# Interface mutations in a nanobody designed against a DUF4258 protein

The target is a bacterial DUF4258 domain-containing protein, possibly represented by a single domain. The modelled site spans several β-strands and an adjoining helical surface.

Target sequence: MSFYISRHAAEKLQQRRIPEDLLDAVLQNPQQIIDDSDGAKIYQSQVLFPNGKLYLLRAVVYERTQPLIVSMVYKTTQISRYWRSE

Starting nanobody: QVQLVESGGGLVQAGGSLRLSCAASGRTSDIIIMGWFRQAPGKEREFVAVVFVPASYTDYAHSVKGRFTISRDNAKNTVYLQMNSLKPEDTAVYYCAVERFTSSSRGYYYWGQGTQVTVSS

A model of the two together, with the target as the first chain:
Amino acid sequence: MSFYISRHAAEKLQQRRIPEDLLDAVLQNPQQIIDDSDGAKIYQSQVLFPNGKLYLLRAVVYERTQPLIVSMVYKTTQISRYWRSE
Amino acid sequence: QVQLVESGGGLVQAGGSLRLSCAASGRTSDIIIMGWFRQAPGKEREFVAVVFVPASYTDYAHSVKGRFTISRDNAKNTVYLQMNSLKPEDTAVYYCAVERFTSSSRGYYYWGQGTQVTVSS
């Protein structure tokens, strides 16, 4: 799948120190995809960052376009808050 | 190109409210983000709030969360910023910004000319 990274998401990558290769991995092979409001999805994976810490990396993706649009990205250590259990 | 006209700025006492408006015209069919940034004297322009147009997703700077609300009117290509509980630290020129989705896959903002907001103590 191809993705368009919005300017907002690109700025969040820089501000939040999220390596682009980690985002690409989540977009290409997310561990979970969660429905969000208004046709958006959350692509998310638990990812070991270069600083050695485990984060949940989350991307807000609008899927009704070609290419898909990434509107926002962020990471959190509060994994249990967002992680879906089977 | 797209043209942006901001309005609604002015002088207000601390604790007060203002509502900013930004009307987009010209090439508006592919707008995917509308938002607000601000620049205080001697500081860099900083993010305030955005709305992702196709899905109505919003995001806010931490410093304004809970006080400012972004909204839009799709029919008029207009974005609003309702600013409540204003503080002297909110004093800045507020800029409307939009991003159009294009085939070039380049993400950049078109900018308005700005509107002054001054919050007196």
């Amino acid at each position: 799948m191809s993705f368009y990274i919005s300017r907002h998401a690109a700025e969040k990558l820089q501000q939040r120190r999220i390596p682009e290769d980690l985002l690409d991995a989540v977009l290409q092979n997310p561990q979970q995809i969660i429905d969000d409001s208004d046709g958006a999805k959350i692509y998310q994976s638990q990812v070991l960052f270069p600083n050695g810490k485990l984060y949940l990396l989350r991307a807000v993706v609008y899927e009704r376009t070609q290419p898909l649009i990434v509107s926002m990205v962020y990471k959190t250590t509060q994994i249990s808050r967002y992680w879906r259990s089977e | 190109q797209v043209q942006l006209v901001e309005s609604g700025g002015g002088l207000v006492q601390a604790g007060g409210s203002l509502r900013l408006s930004c009307a987009a015209s010209g090439r508006t069919s592919d707008i995917i983000i509308m938002g607000w940034f601000r620049q205080a004297p001697g500081k860099e322009r900083e993010f305030v709030a955005v709305v992702f147009v196709p899905a109505s997703y919003t995001d806010y700077a931490h410093s304004v969360k809970g006080r400012f609300t972004i909204s839009r009117d799709n029919a008029k290509n207009t974005v609003y910023l309702q600013m409540n509980s204003l503080k002297p630290e909110d004093t800045a020129v507020y800029y409307c910004a939009v991003e159009r989705f294009t085939s070039s896959s380049r993400g950049y903002y078109y900018w308005g000319q700005g509107t002054q907001v001054t919050v007196s103590s």

Structures are predicted, and effects on binding are estimated from the modelled interfaces rather than measured. Numbering is sequential along each chain and follows no antibody scheme. All mutations are in the nanobody, and each variant is built on and compared with the reference, the best design so far.

## Asp59→Leu

Asp59 in CDR2 hydrogen-bonds to target His8, forms a salt bridge with target Lys12 and lies against target His8 and Met72. Computed binding goes down sharply with leucine, and the starting design remains the reference. The complex cannot be modelled confidently, probably because leucine supplies neither polar interaction.

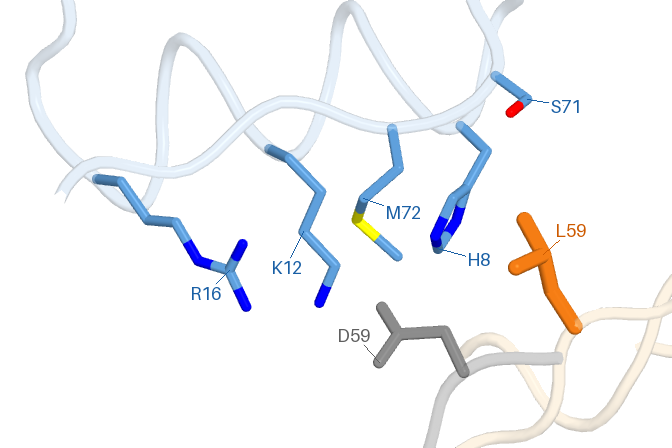
Asp59→Leu, with the old side chain gray, the new one orange and target residues, including His8, Lys12 and Met72, blue. The close-ups each come from a single predicted structure, whose polar contacts are dashed; the description keeps to bonds found in a majority of the models.

## Phe52→Leu, Pro54→Ile, Ser56→Arg, Tyr109→Glu

In CDR2, Phe52 contacts target Tyr62, Ile69 and Ser71, Pro54 meets target Tyr62, and Ser56 grazes target Asp38. Tyr109 in CDR3 rests against target Arg7. The variant ranks far worse and is discarded. Its placement is uncertain; removing two aromatic contacts may contribute.

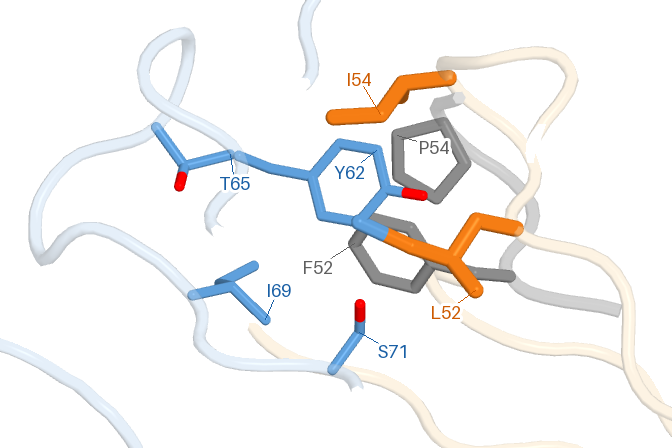
Phe52→Leu and Pro54→Ile near target Tyr62, Thr65, Ile69 and Ser71.

## Pro54→Ile, Ala55→Tyr, Ser56→Asn, Gly107→Tyr

Pro54 and Ala55 contact target Tyr62, and Ala55 also meets target Asp38, which Ser56 brushes. Gly107 in CDR3 skims target Tyr4 and Arg7. This set is predicted to be severely damaging and is dropped. No reliable complex emerges, perhaps because tyrosines crowd positions that hold very small residues in the reference.

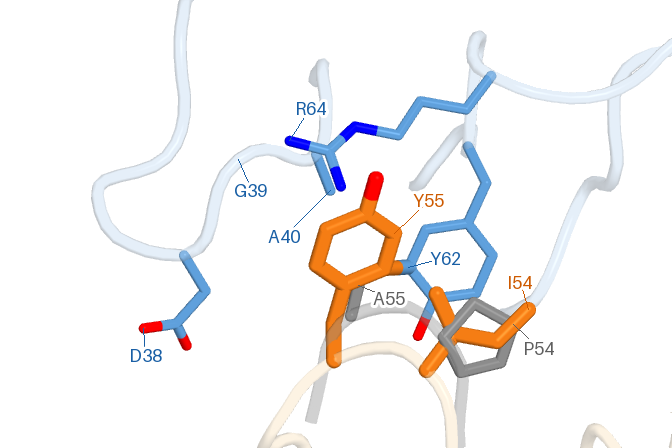
Ala55→Tyr and Pro54→Ile near target Asp38, Ala40 and Tyr62.

## Val50→His, Pro54→Val, Ala55→Tyr, Phe101→Trp

Val50 in CDR2 touches target His8, Pro54 and Ala55 share target Tyr62, and Phe101 in CDR3 covers target Tyr4, Pro67 and Ile69. The variant greatly underperforms in silico, leaving the reference unchanged. Its orientation is unresolved. Tyr55 recurs here, but all three enlarged side chains are plausible sources of crowding.

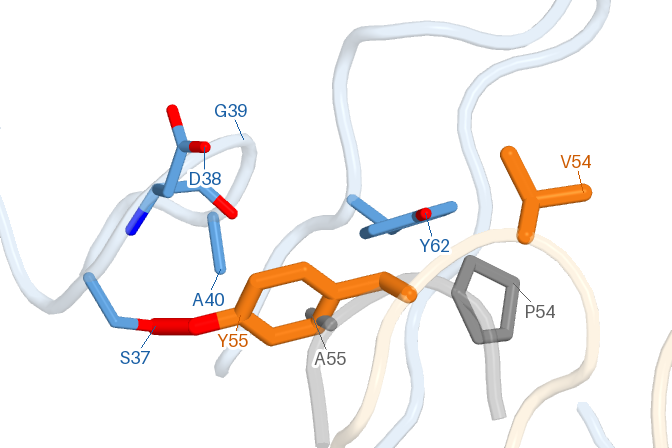
Ala55→Tyr and Pro54→Val beside target Ser37, Asp38 and Tyr62.

## Pro54→Ile, Ala55→Gly, Tyr57→Arg, Phe101→Leu

Pro54 and Ala55 lie against target Tyr62, Tyr57 in CDR2 against target Val60 and Met72, and Phe101 against target Tyr4, Pro67 and Ile69. Computed binding goes up, and all four mutations enter the reference.

Arg57 keeps the contact with target Val60 and adds a salt bridge to target Asp36, a backbone hydrogen bond with target Asp38 and a hydrogen bond to target Tyr62. Ile54 spans target Tyr62 and Thr65, Gly55 makes only faint contacts, and Leu101 retains target Tyr4 and Pro67. Elsewhere, binder Phe52 exchanges target Ile69 for Ser6 and His8, and binder Arg100 gains a backbone hydrogen bond to target Tyr4. Arginine's nonpolar stem and positive tip plausibly suit this hydrophobic patch with its acidic rim, although its contribution is not isolated.

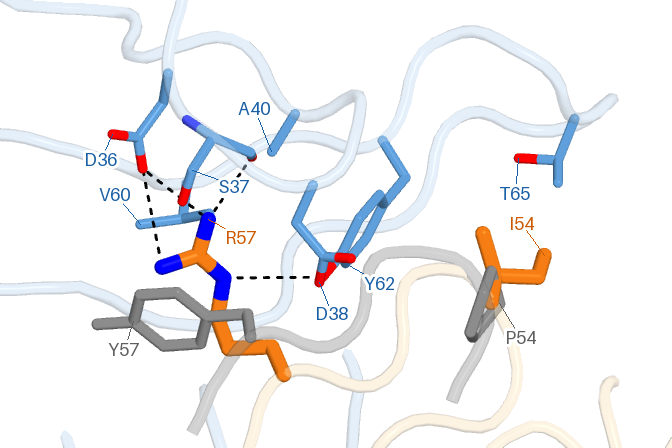
Tyr57→Arg and Pro54→Ile with target Asp36, Asp38, Val60, Tyr62 and Thr65.

## Ser56→Tyr, Arg57→Met, Gly107→Trp, Tyr109→Leu

Arg57 bonds with target Asp36, Asp38 and Tyr62, Tyr109 contacts target Arg7, and Ser56 and Gly107 touch the target only lightly. Ranking far worse, the variant is set aside. It has no dependable docking geometry. Methionine cannot maintain the salt bridge, and the two new aromatic side chains may not fit.

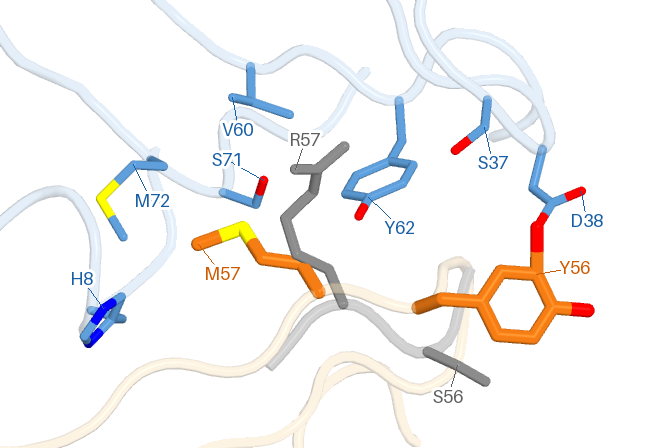
Arg57→Met and Ser56→Tyr near target Asp38, Val60, Tyr62 and Met72.

## Arg106→Lys

Arg106 in CDR3 forms a salt bridge with target Glu20. Lysine is predicted to be tolerated, with about the same rank, and is not adopted. It loses the bridge and only grazes target Tyr4, suggesting that this charge pair contributes little.

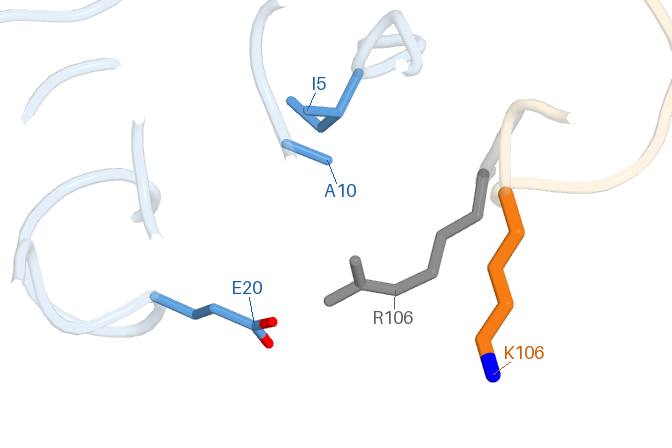
Arg106→Lys with target Ile5, Ala10 and Glu20.

## Gly55→Thr, Ser56→Asp, Leu101→Trp, Ser104→Thr

Gly55 and Ser56 skim target Asp38, Leu101 contacts target Tyr4 and Pro67, and Ser104 in CDR3 brushes target Tyr4. Computed binding goes down steeply, so the reference stands.

Thr55 now presses against target Asp38 and Tyr62, while binder Arg57 loses its hydrogen bonds to both. Trp101 gains no new partner, and Asp56 and Thr104 make no consistent contact. Added bulk at 55, or negative charge beside target Asp38, may disturb the arginine's network.

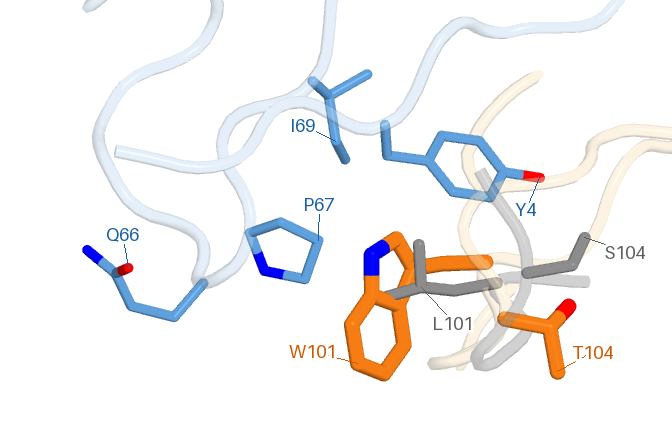
Leu101→Trp and Ser104→Thr near target Tyr4, Pro67 and Ile69.

## Ile32→Ala, Leu101→Gln, Gly107→Asp, Tyr109→Phe

Ile32 in CDR1 and Leu101 together cover target Tyr4, Pro67 and Ile69. Tyr109 contacts target Arg7, which Gly107 brushes. The combination underperforms heavily in silico and is not kept. The predicted arrangement is unreliable; shrinking one hydrophobic residue and making another polar may leave the target's Tyr4 patch poorly covered.

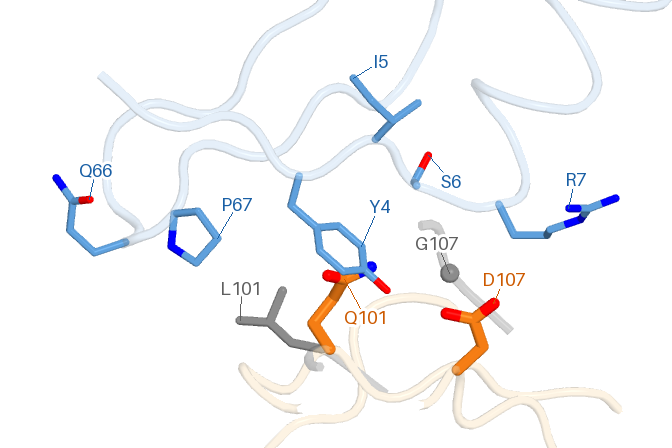
Leu101→Gln and Gly107→Asp, overlaid on the reference pose, near target Tyr4, Arg7 and Pro67.

## Ser105→Thr

Ser105 in CDR3 shares a backbone-to-backbone hydrogen bond with target Ile5. Computed binding is essentially unchanged, and serine stays. Thr105 preserves the bond, as expected of a main-chain interaction, although binder Arg57 loses its hydrogen bond to target Tyr62.

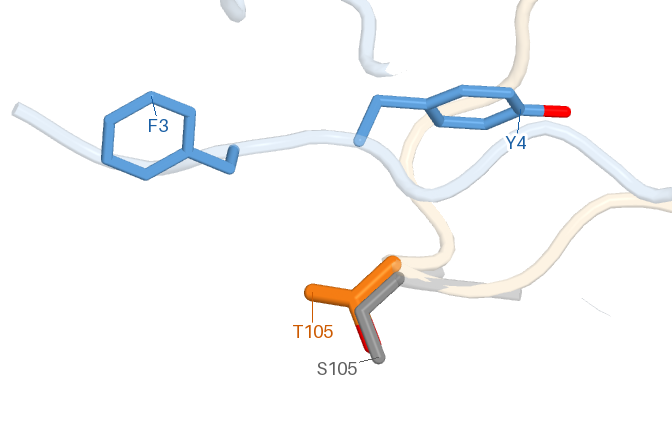
Ser105→Thr beside target Phe3 and Tyr4.

## Phe52→Trp, Ser105→Gln, Arg106→Gln, Tyr109→Glu

Phe52 contacts target Ser6, His8, Tyr62 and Ser71. Binder Ser105, Arg106 and Tyr109 engage target Ile5, Glu20 and Arg7, respectively. The variant ranks worse and is not carried forward.

Glu109 gains a salt bridge with target Arg7, but Trp52 loses target Ser6 and Gln106 has no steady partner. Gln105 contacts target Pro67, and the backbone hydrogen bonds from binder positions 100 and 105 disappear. The new charge pair apparently cannot offset these losses.

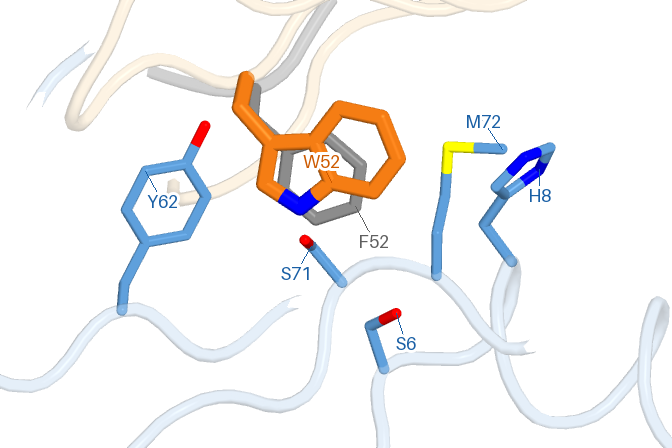
Phe52→Trp among target Ser6, His8, Tyr62 and Ser71.

## Arg106→Tyr

This mutation replaces the arginine paired with target Glu20. The variant ranks about level with the reference, which keeps Arg106. Tyrosine lies against target Ile5 and Ala10 and hydrogen-bonds to target Glu20. Together with the lysine variant, this suggests that the salt bridge is dispensable.

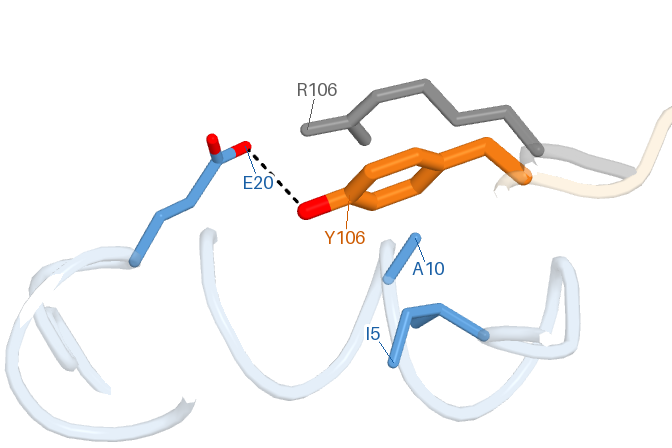
Arg106→Tyr with target Ile5, Ala10 and Glu20.

## Glu99→Asp

Glu99 in CDR3 contacts target Tyr4, Ser6 and Arg7, hydrogen-bonding to that tyrosine and to the arginine's backbone. The aspartate variant outperforms the reference in silico and replaces it.

Both hydrogen bonds persist, while packing against target Ser6 and Arg7 is lost, as is the contact of binder Phe52 with target Ser6. The contacts alone do not explain the gain. A shorter, less flexible side chain may make the same bonds at a lower conformational cost.

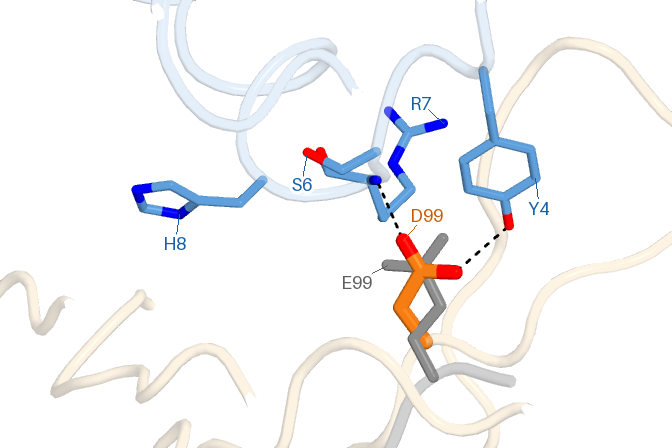
Glu99→Asp with target Tyr4, Ser6, Arg7 and His8.

## Phe52→Leu, Asp59→Gly, Tyr108→Ser, Tyr109→Arg

Phe52 and Asp59 both engage target His8, and Asp59 also pairs with target Lys12. In CDR3, Tyr109 rests on target Arg7, which Tyr108 skims. These mutations are predicted to be highly damaging, and none is retained. The nanobody cannot be placed with confidence. Loss of the carboxylate at 59 and repulsion between binder Arg109 and target Arg7 are possible causes.

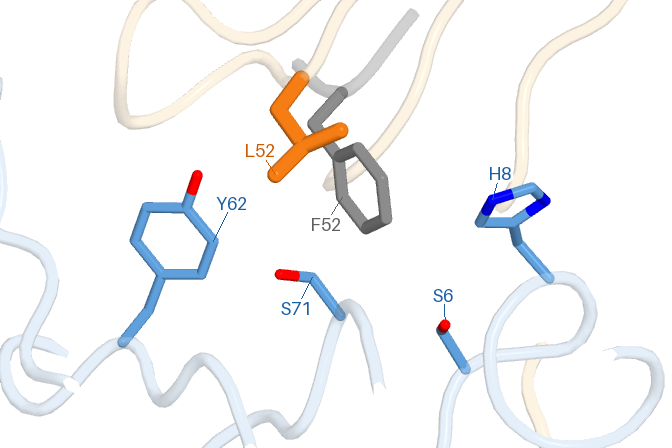
Phe52→Leu near target Ser6, His8, Tyr62 and Ser71.

## Ile32→Leu, Arg57→His, Asp59→Asn, Leu101→Phe

In the current reference, Ile32 and Leu101 contact target Tyr4 and Ile69, while Arg57 and Asp59 form salt bridges with target Asp36 and Lys12, respectively. The variant ranks far worse and is discarded.

Leu32 and Phe101 preserve the hydrophobic contacts, but His57 merely grazes target Tyr62. Asn59 still hydrogen-bonds to target His8, yet lacks the charge to pair with target Lys12. Losing both salt bridges is the likeliest explanation, though their effects cannot be separated.

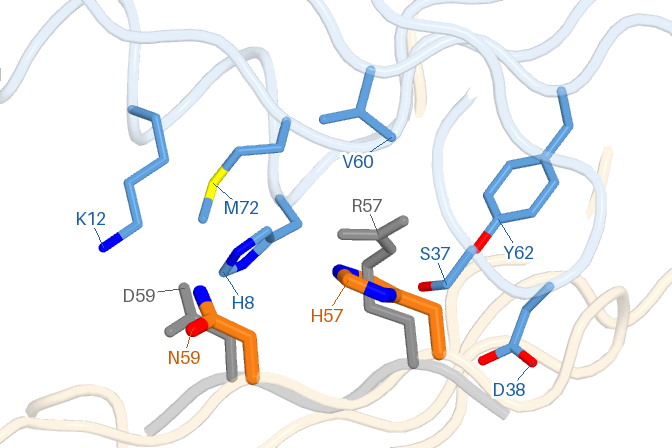
Arg57→His and Asp59→Asn with target His8, Lys12, Asp38 and Tyr62.

## Val50→Arg, Phe52→Gly, Ser105→Asn, Tyr109→Val

Val50 and Phe52 lie against target His8, Ser105 bonds to the backbone of target Ile5, and Tyr109 contacts target Arg7. Computed binding goes down greatly, and the reference is retained. No trustworthy model of the complex results. Two aromatic rings are gone, and arginine may be too large beside target His8.

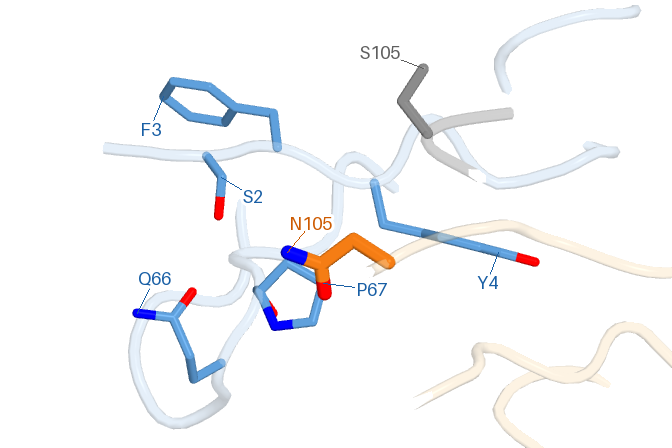
Ser105→Asn, overlaid on the reference pose, near target Phe3, Tyr4 and Pro67.

## Ile32→Val, Ile33→Asp, Ser56→Gly, Arg100→Ile

In CDR1, Ile32 contacts target Tyr4 and Ile69, and Ile33 brushes target Ser6 and His8. Ser56 and CDR3 residue Arg100 make backbone hydrogen bonds with target Asp38 and Tyr4, respectively. The set is predicted to be advantageous and enters the reference.

Val32 and Ile100 preserve their predecessors' contacts, Gly56 has no consistent partner, and Asp33 lightly touches target Ser6, Arg7 and His8. Binder Phe52, Arg57 and Asp99 gain packing against target Ser6, Met72 and Arg7, respectively. The loops may settle more closely, and Asp33 may complement the nearby positive charge, but no single mutation can be credited.

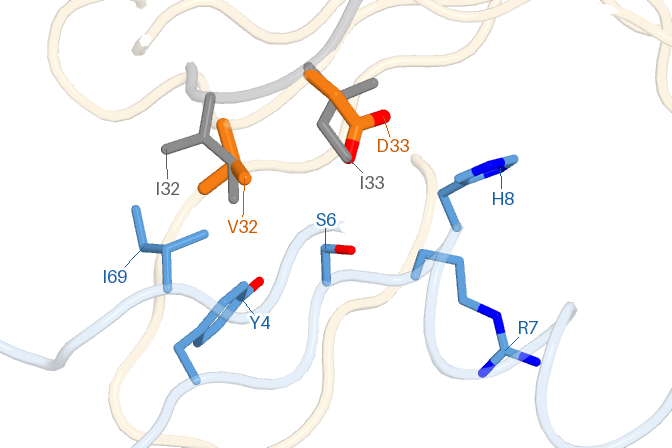
Ile32→Val and Ile33→Asp near target Tyr4, Arg7, His8 and Ile69.

## Asp99→Phe, Leu101→Ile, Ser104→Gly, Tyr108→Asn

Asp99 hydrogen-bonds to target Tyr4 and the backbone of target Arg7. Leu101 contacts target Tyr4 and Pro67, while Ser104 and Tyr108 graze the same tyrosine. The variant underperforms by a wide margin in silico and is dropped. Its binding mode is uncertain, plausibly because phenylalanine is bulky and cannot accept the aspartate's hydrogen bonds.

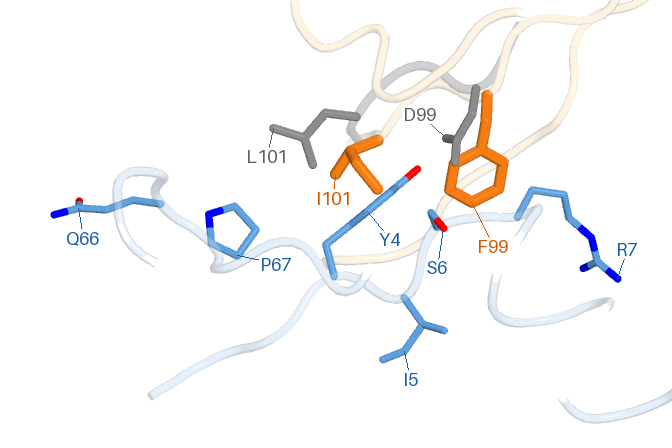
Asp99→Phe and Leu101→Ile, overlaid on the reference pose, near target Tyr4, Arg7 and Pro67.

## Ile100→Val

Ile100 engages target Tyr4 through a backbone hydrogen bond. Valine leaves computed binding about the same, and isoleucine is kept. The bond persists, consistent with a position that acts mainly through its main chain.

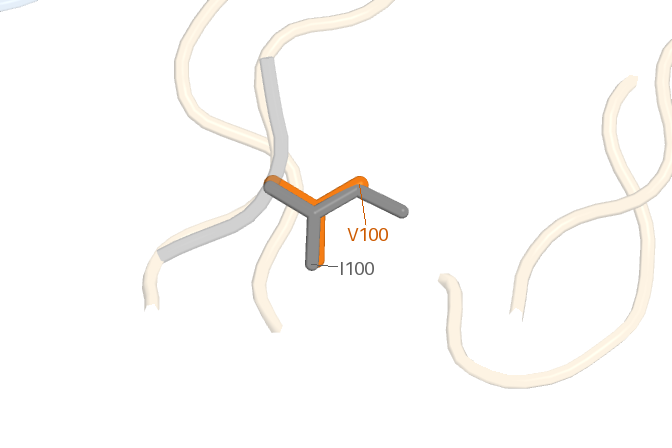
Ile100→Val, with no target residue near enough to be drawn.

## The final design and what the target favors

The best design carries Ile32→Val, Ile33→Asp, Pro54→Ile, Ala55→Gly, Ser56→Gly, Tyr57→Arg, Glu99→Asp, Arg100→Ile and Phe101→Leu. It ranks far better than the starting nanobody, and its interface is predicted with confidence.

Final sequence: QVQLVESGGGLVQAGGSLRLSCAASGRTSDIVDMGWFRQAPGKEREFVAVVFVIGGRTDYAHSVKGRFTISRDNAKNTVYLQMNSLKPEDTAVYYCAVDILTSSSRGYYYWGQGTQVTVSS

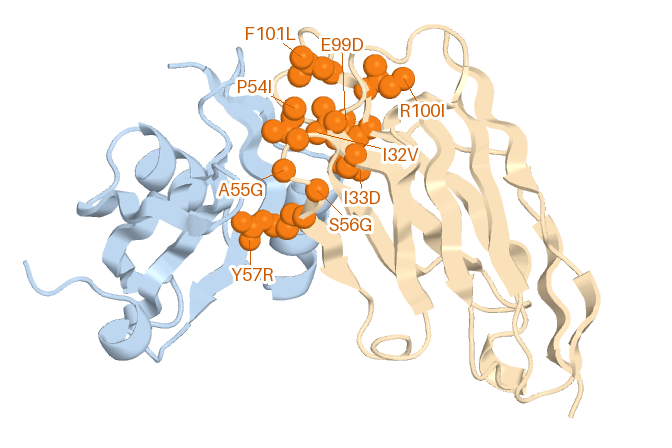
The final complex, with the target pale blue, the binder pale orange and side chains that differ from the start as orange spheres.

The predictions favor matched charges in CDR2: Asp59 facing target His8 and Lys12, and Arg57 reaching across target Val60 and Met72 to Asp36. In CDR3 they favor a short carboxylate at 99, bonded to target Tyr4 and the Arg7 backbone. Single mutations support the choices at 59 and 99, whereas the evidence for 57 comes from combinations.

Around these anchors, the favored design places aliphatic residues at 32 and 101 against target Tyr4 and at 54 against target Tyr62. Binder Phe47, Val50 and Phe52 surround target His8, and binder Tyr109 covers target Arg7. Backbone hydrogen bonds from binder positions 100, 105 and 107 hold target Tyr4 and Ile5. Conservative changes at 100 and 105 are predicted to be tolerated, as are lysine and tyrosine at 106.

The predictions disfavor combinations that remove the charge at 57, 59 or 99, strip the aromatic rings from 52 and 109, or add bulk at 55 and 107.